Reading a nanobody interface, mutant by mutant

The target is the B5 domain of the phenylalanine-tRNA ligase beta subunit from Schizosaccharomyces pombe. The binder is a nanobody of 119 residues, numbered sequentially rather than by an antibody scheme.

Target sequence: LNPTCFKADIDYLNEACGLSLPEDEICHLLTRMMLTAKPNPNDSKTLLVYVPPLRADILHQCDIMEDLGIAYGYDNLKH

Starting binder: QVQLVESGGGLVQAGGSLRLSCAASGSIVSTATNGWYRQAPGKQRELVATINRRGNLYYADSVKGRFTISRDNAKNTVYLQMNSLKPEDTAVYYCRHRRRGGLGLEDYWGQGTQVTVSS

Folding the sequences together gives this model.
């Protein structure tokens, strides 16, 4: 089974989570959630996020945003 | 137990409007990310709109400017106002509720409501 690749907009991820993280920290946090994330060489505003087949709940970048929030420190985002 | 009940679908002429409702029980809509997805026959289910716990809104390009997602915390209900409807909007619309539980994200879906837009 091949992973599915999603584009995720960096500004959207930060704004929706209430964060201001640099690209490399976002990629690091998503990778800790088993969502391999790396810069998009064709668009500096987005990331390429590779989602393993086991994560059938990841349907759109809004789901990637939720995983970022969990990885970052979850309690800081519950307000 | 979390349950989501969609309503408000039906048959409408092109250019018309409908408002879909997703009434939640067993979970509070303001503590979760809620969304609407749709699936037309023979097509993959696609995102329509989301509203997260912080109130951040996201819309698919195909519905921007025509559809509005909102929630009413007092009624524990999420809405999708659909204006300027087109035959291409014909689909079964599902509400989705994703909340954080003690063991990670919990993902719930409604049974769906049919929207049919006639030309």
């Amino acid at each position: 089974l091949n992973p599915t690749c999603f584009k995720a907009d960096i500004d959207y991820l930060n704004e929706a989570c209430g964060l201001s993280l640099p690209e490399d920290e976002i990629c690091h946090l998503l990778t800790r959630m088993m969502l391999t994330a790396k810069p998009n060489p064709n668009d500096s505003k987005t990331l390429l996020v590779y989602v393993p087949p086991l994560r059938a709940d990841i349907l759109h970048q809004c789901d990637i945003m939720e995983d970022l929030g969990i990885a970052y420190g979850y309690d800081n985002l519950k307000h | 137990q979390v349950q989501l009940v969609e309503s408000g679908g039906g048959l409408v002429q092109a250019g018309g409007s409908l408002r879909l409702s997703c009434a939640a029980s067993g979970s509070i809509v303001s503590t979760a990310t809620n969304g609407w997805y749709r699936q037309a026959p023979g097509k993959q289910r696609e995102l329509v709109a989301t509203i997260n716990r912080r109130g951040n809104l996201y819309y698919a390009d195909s519905v921007k400017g025509r559809f509005t997602i909102s929630r009413d915390n007092a009624k524990n209900t999420v809405y999708l106002q659909m204006n300027s409807l087109k035959p291409e909007d014909t689909a079964v619309y599902y509400c989705r509720h994703r909340r954080r539980g003690g063991l990670g994200l919990e993902d719930y879906w409604g049974q769906g409501t049919q929207v049919t837009v006639s030309s």

The site is largely helical. The target offers an acidic patch (D57, D63, E66, D67), a stretch from Y12 to G18, and nonpolar surface at L59, C62, M65, I70 and Y74. The binder's CDR3 faces the acids and I70, CDR2 lies along the Y12 to G18 stretch, and the framework covers L59 and H60.

Every structure and outcome here comes from a computational model, not an assay. Each mutant is compared with the parent, the best design so far. Mutated residues are always the binder's, and the partners they touch are the target's.

We begin with T33M and R98N. T33, in CDR1, hydrogen bonds to E66, while R98, in CDR3, forms salt bridges with D57 and D63. Does this mutant bind less well than the parent?

Prediction: no, about as well, so the parent stays. M33 lies against C62, D63 and E66, and N98 only grazes D57. The binder's R100 picks up a salt bridge to D57, which may cover for the missing arginine.

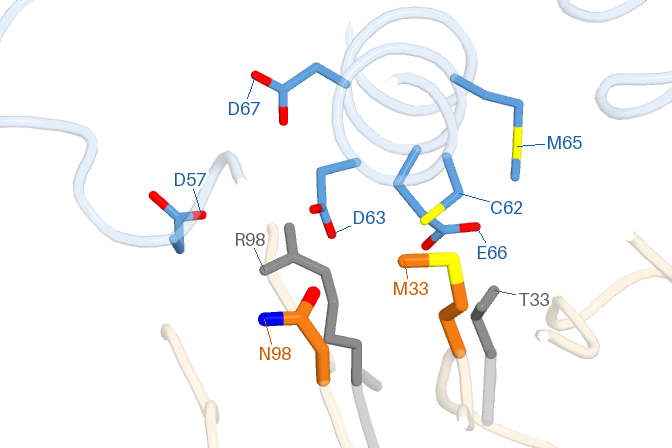
R98N and T33M near the target's D57, D63 and E66, with old side chains gray, new ones orange and target residues blue. Throughout, dashed lines are the polar contacts of just the one model drawn; only those that persist from model to model count as bonds in the text.

What verdict would you give I28T with T33L, both in CDR1? I28 has no lasting contact with the target, and T33 has its hydrogen bond to E66.

Prediction: very favourable; binding rises sharply, and this becomes the parent. T28 stays off the target, while L33 rests against C62 and E66. A nonpolar side chain probably suits the cysteine and the glutamate's carbon stem, though I28T may contribute indirectly.

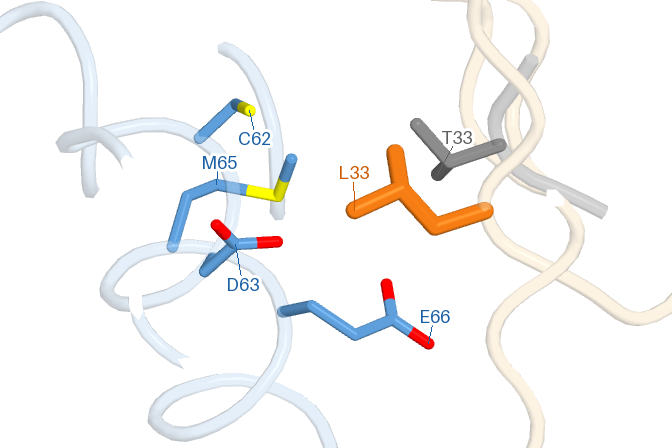
T33L beside the target's C62 and E66.

How is binding affected by R54F and L105I? R54, in CDR2, hydrogen bonds to the A16 backbone and touches C17 and G18. L105, in CDR3, leans on I70.

Prediction: negatively. F54 reaches C17, Y74 and L77 but cannot donate the hydrogen bond, and I105 only skims I70 and its surroundings. The new aromatic contacts apparently fail to repay what is lost.

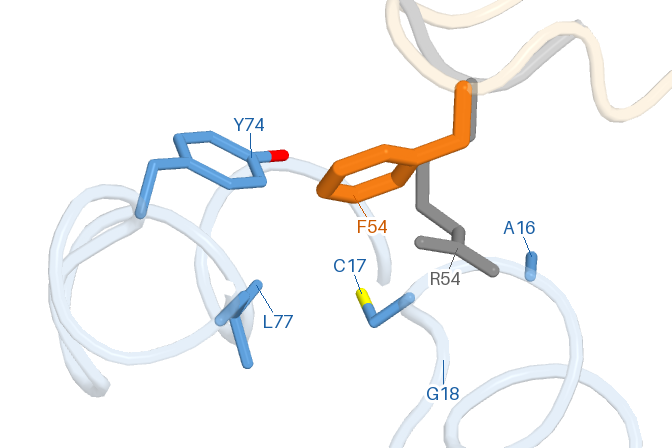
R54F among the target's A16, C17, G18, Y74 and L77.

In this parent, R98 forms salt bridges with D57 and D67 and hydrogen bonds to the D63 backbone, while L105 meets I70. How would you describe the impact of R98N with L105T?

Prediction: strongly negative. T105 hydrogen bonds to D57, but N98 hardly reaches the acids, and the binder's R54 loses its backbone bond. This time R100 gains no salt bridge, which may explain why R98N is tolerated in the earlier pairing and not here.

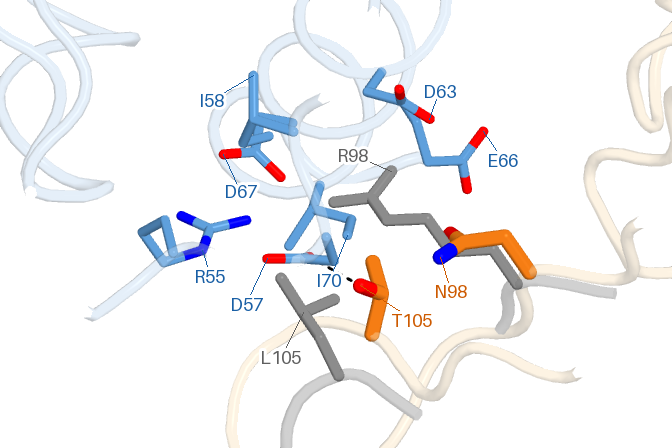
R98N and L105T near the target's D57, D63, D67 and I70.

N56, in CDR2, touches A16; G101, in CDR3, has no regular partner; L105 meets I70. What do N56R, G101I and L105V together do to binding?

Prediction: they impair it greatly, even though R56 gains a salt bridge to E15 and the binder's L103 reaches Y74. I101 makes no lasting contact, and V105 just brushes I70. The contacts do not explain a drop this large.

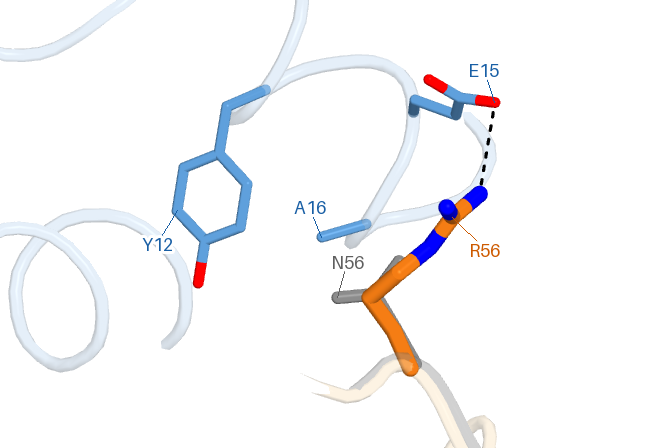
N56R beside the target's Y12, E15 and A16.

Now take Y58M, R98P and D107N. Y58, in CDR2, lies against Y12 and H60 and hydrogen bonds to Q61. R98 engages the acidic patch, and D107, in CDR3, touches D57. Does this mutant bind less well?

Prediction: yes, less well. M58 keeps the tyrosine's neighbours and adds C62, but loses the hydrogen bond. P98 and N107 make only faint contacts. The lost salt bridges are a plausible cause, and proline may also constrain the loop.

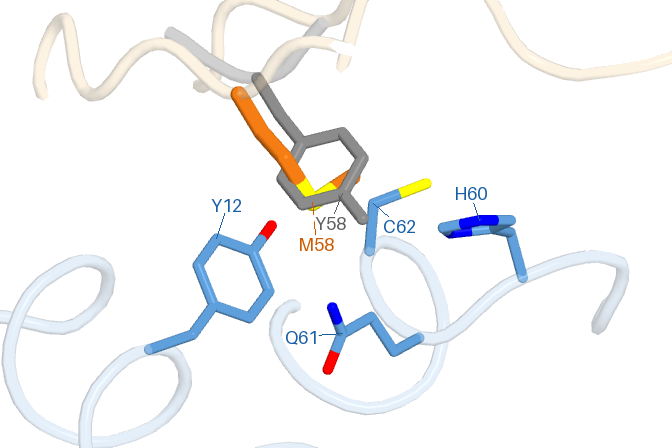
Y58M among the target's Y12, H60, Q61 and C62.

What is your verdict on R53N with L105T? R53, in CDR2, forms a salt bridge with E66, and L105 rests on I70.

Prediction: unfavourable; binding goes down. N53 leaves the target, and T105 again hydrogen bonds to D57. That bond seems too little to offset removing a positive charge from an acidic surface.

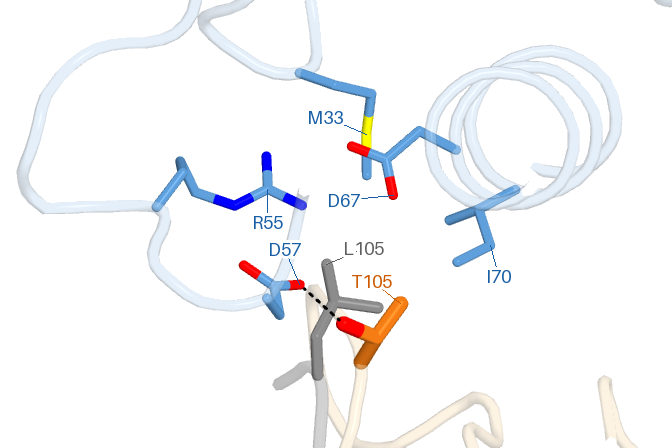
L105T near the target's R55, D57, D67 and I70.

R98 sits among the acids, and its CDR3 neighbour R100 lies against I70. How is binding affected by R98N with R100W?

Prediction: very negatively; the model cannot place this mutant reliably, so there are no new contacts to read. Perhaps, with both arginines gone, neither can cover for the other at the acidic patch.

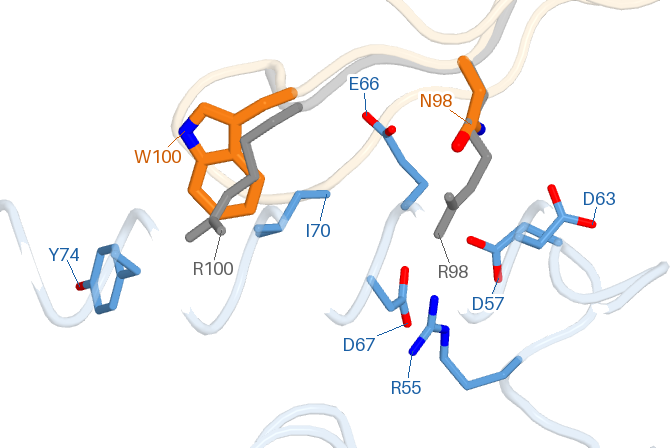
R98N and R100W, laid onto the parent's pose, near the target's D57, D63, D67 and I70.

How would you describe the impact of T31N, L33I and G101R? T31, in CDR1, and G101 have no stable partners, while L33 touches C62 and E66.

Prediction: strongly negative. N31 and R101 find no partners either, and I33 keeps E66 but loses C62. Isoleucine branches closer to the backbone than leucine and may fit this spot poorly, though the other mutations could share the blame.

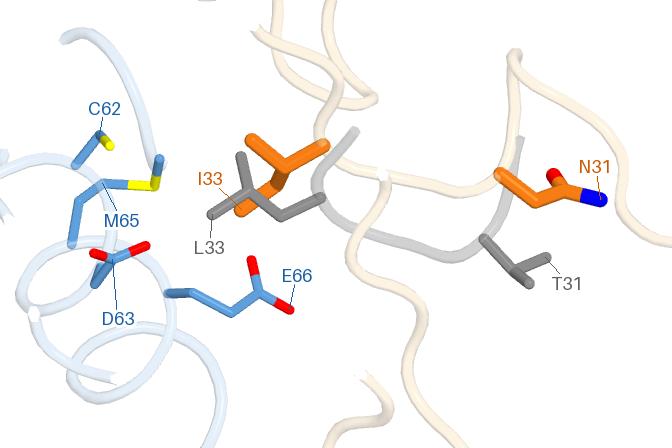
L33I and T31N, shown with the target's C62 and E66.

What do L103F and L105S, both in CDR3, do to binding? L103 has no consistent contact, and L105 rests on I70.

Prediction: they enhance it, and this mutant becomes the parent. Yet F103 has no consistent contact either, and S105 only grazes D57 and I70. The contacts do not account for the gain, but leucine at 105 appears dispensable.

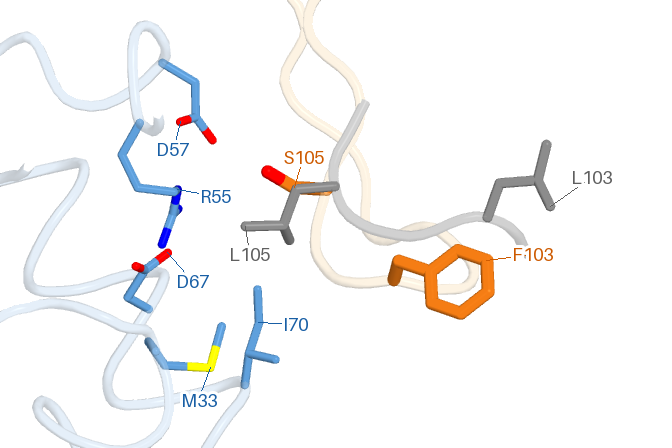
L105S and L103F, shown with the target's R55, D57 and I70.

R54 touches C17 and G18, and D107 lightly brushes D57. Does the R54D, D107R mutant bind less well than the parent?

Prediction: yes, far less well, and no dependable pose emerges. Arginine near D57 looks attractive on paper, but aspartate at 54 is short and brings negative charge toward an acidic target. Either reversal could be responsible.

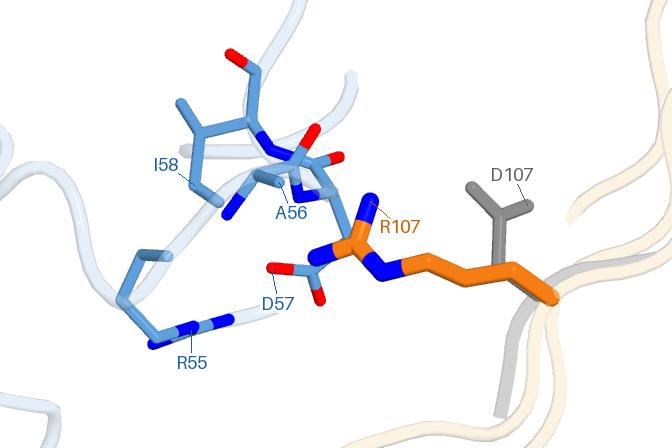
D107R, laid onto the parent's pose, near the target's R55, A56 and D57.

What verdict would you give Y58N with R98W? Y58 contacts Y12, H60 and Q61, and R98 now forms salt bridges with D57, D63 and D67.

Prediction: very unfavourable; binding falls steeply, and the placement is uncertain. Asparagine probably cannot cover the tyrosine's surface, and tryptophan offers the acids bulk without charge.

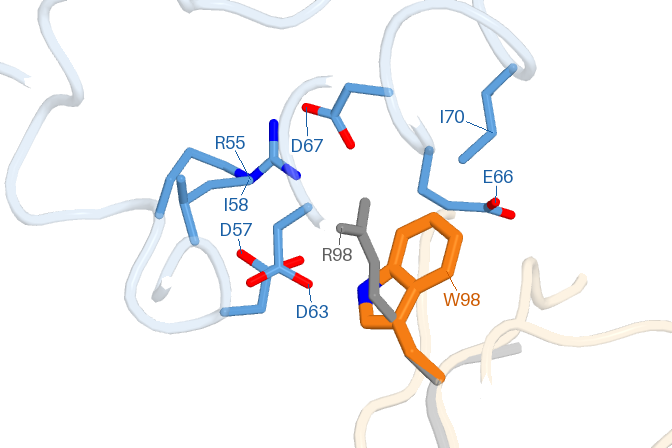
R98W, laid onto the parent's pose, among the target's D57, D63, E66 and D67.

How is binding affected by L33V and R98F? L33 lies against C62 and E66, and R98 holds the same salt bridges.

Prediction: very negatively, with no trustworthy model of the complex. Valine may be too short to reach C62, and phenylalanine cannot pair with carboxylates.

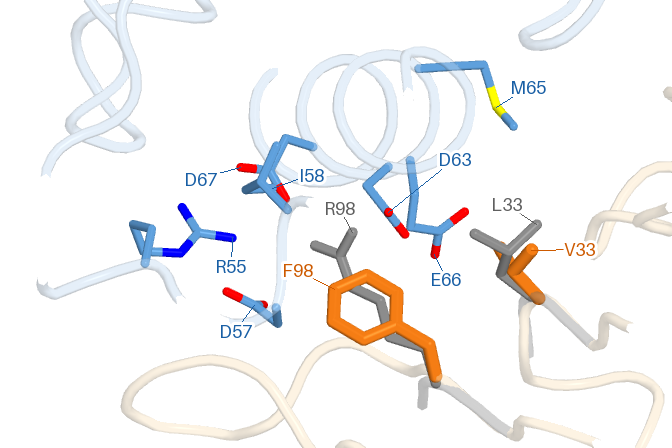
R98F and L33V, laid onto the parent's pose, near the target's D57, D63, E66 and D67.

N56 touches A16, G101 grazes Y74, and D107 grazes D57. How would you describe the impact of N56Y, G101V and D107S?

Prediction: positive, and we carry all three forward. Y56 spreads over Y12, E15 and A16 and hydrogen bonds to E15. V101 and S107 stay off the target, the binder's F103 settles against Y74, and R98 gives up its D57 salt bridge. The tyrosine's wider coverage is a likely contributor, and removing an acid near D57 may also help.

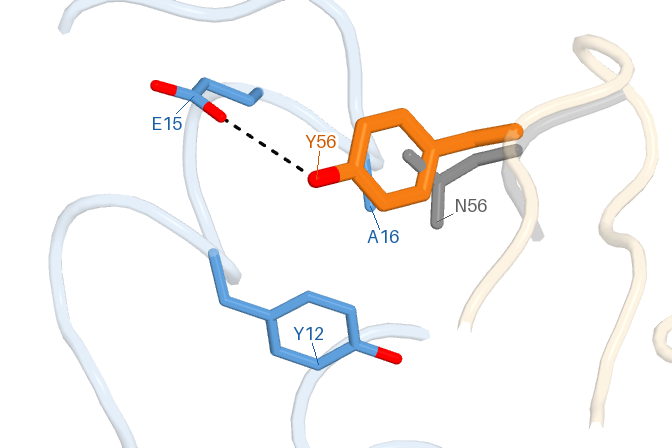
N56Y against the target's Y12, E15 and A16.

What do N52D and F103L do to binding? N52, in CDR2, hydrogen bonds to the A16 backbone and touches M65, while F103 lies against Y74.

Prediction: they impair it severely. L103 still meets Y74, but D52 hardly reaches A16 or M65. Suspicion falls mainly on N52D, since a charged aspartate, unlike asparagine, cannot donate a hydrogen bond to a backbone carbonyl.

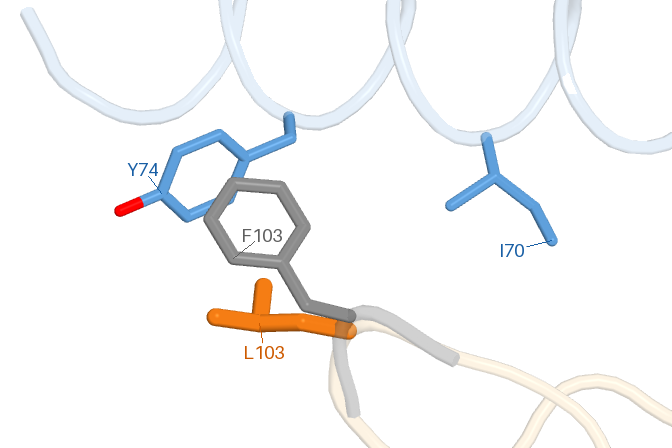
F103L beside the target's I70 and Y74.

F103 meets Y74, and its neighbour G104 skims I70. Does the F103W, G104K mutant bind less well than the parent?

Prediction: no, about as well, and the parent stays. W103 contacts I70 in place of Y74, and K104 only skims I70. One nonpolar contact seems to be traded for another.

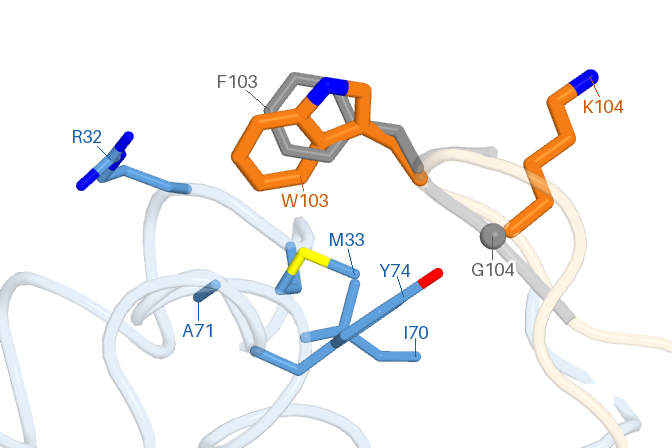
F103W and G104K near the target's I70 and Y74.

What verdict would you give Y58N with R96I? Y58 covers Y12 and H60 and bonds to Q61. R96, in CDR3, forms a salt bridge with D63, hydrogen bonds to the D57 backbone and touches L59.

Prediction: very unfavourable; binding drops sharply, and the model settles on no reliable arrangement. Isoleucine can make neither of the arginine's polar interactions, and asparagine again removes the ring, so both may matter.

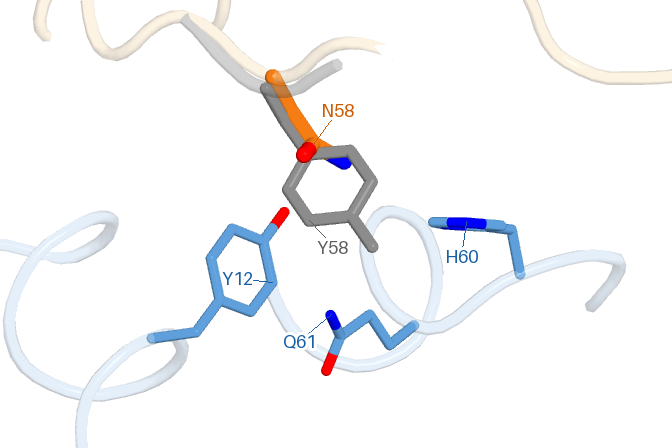
Y58N, laid onto the parent's pose, near the target's Y12, H60 and Q61.

The best design carries I28T, T33L, N56Y, G101V, L103F, L105S and D107S. It has a confidently modelled interface and is predicted to bind far better than the starting nanobody.

Final binder: QVQLVESGGGLVQAGGSLRLSCAASGSTVSTALNGWYRQAPGKQRELVATINRRGYLYYADSVKGRFTISRDNAKNTVYLQMNSLKPEDTAVYYCRHRRRVGFGSESYWGQGTQVTVSS

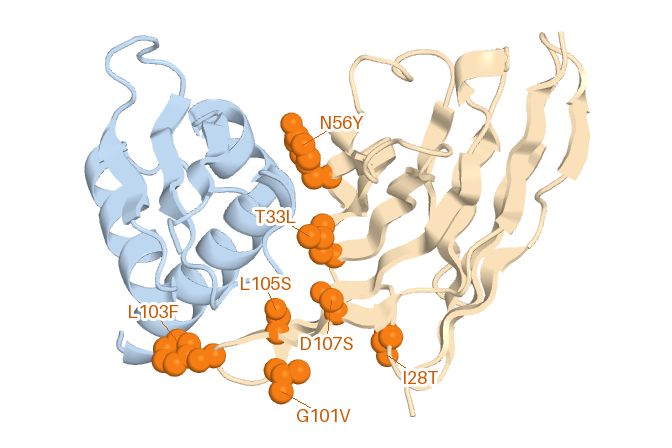
The final complex, with the target pale blue, the binder pale orange and the side chains that differ from the start as orange spheres.

So what does this target want? Since the mutations always come in groups, each preference is an inference. The predictions favor arginines facing the acidic patch: the binder's R96 at the target's D63, R98 at D63 and D67, and R100 at E66. They favor leucine at binder position 33, against the target's C62 and E66. In CDR2 they favor keeping R53, the backbone hydrogen bond donors N52 and R54, and tyrosines at 56 and 58 over the target's Y12, E15, H60 and Q61.

A large nonpolar side chain at binder position 103 suits the target's Y74 or I70, and a small serine will do at 105. The framework's Y37, L47 and W109, never varied here, cover the target's L59 and H60. The predictions argue against stripping arginines from the acidic patch, placing aspartate at 52 or 54, shrinking 58 to asparagine, and putting isoleucine or valine at 33.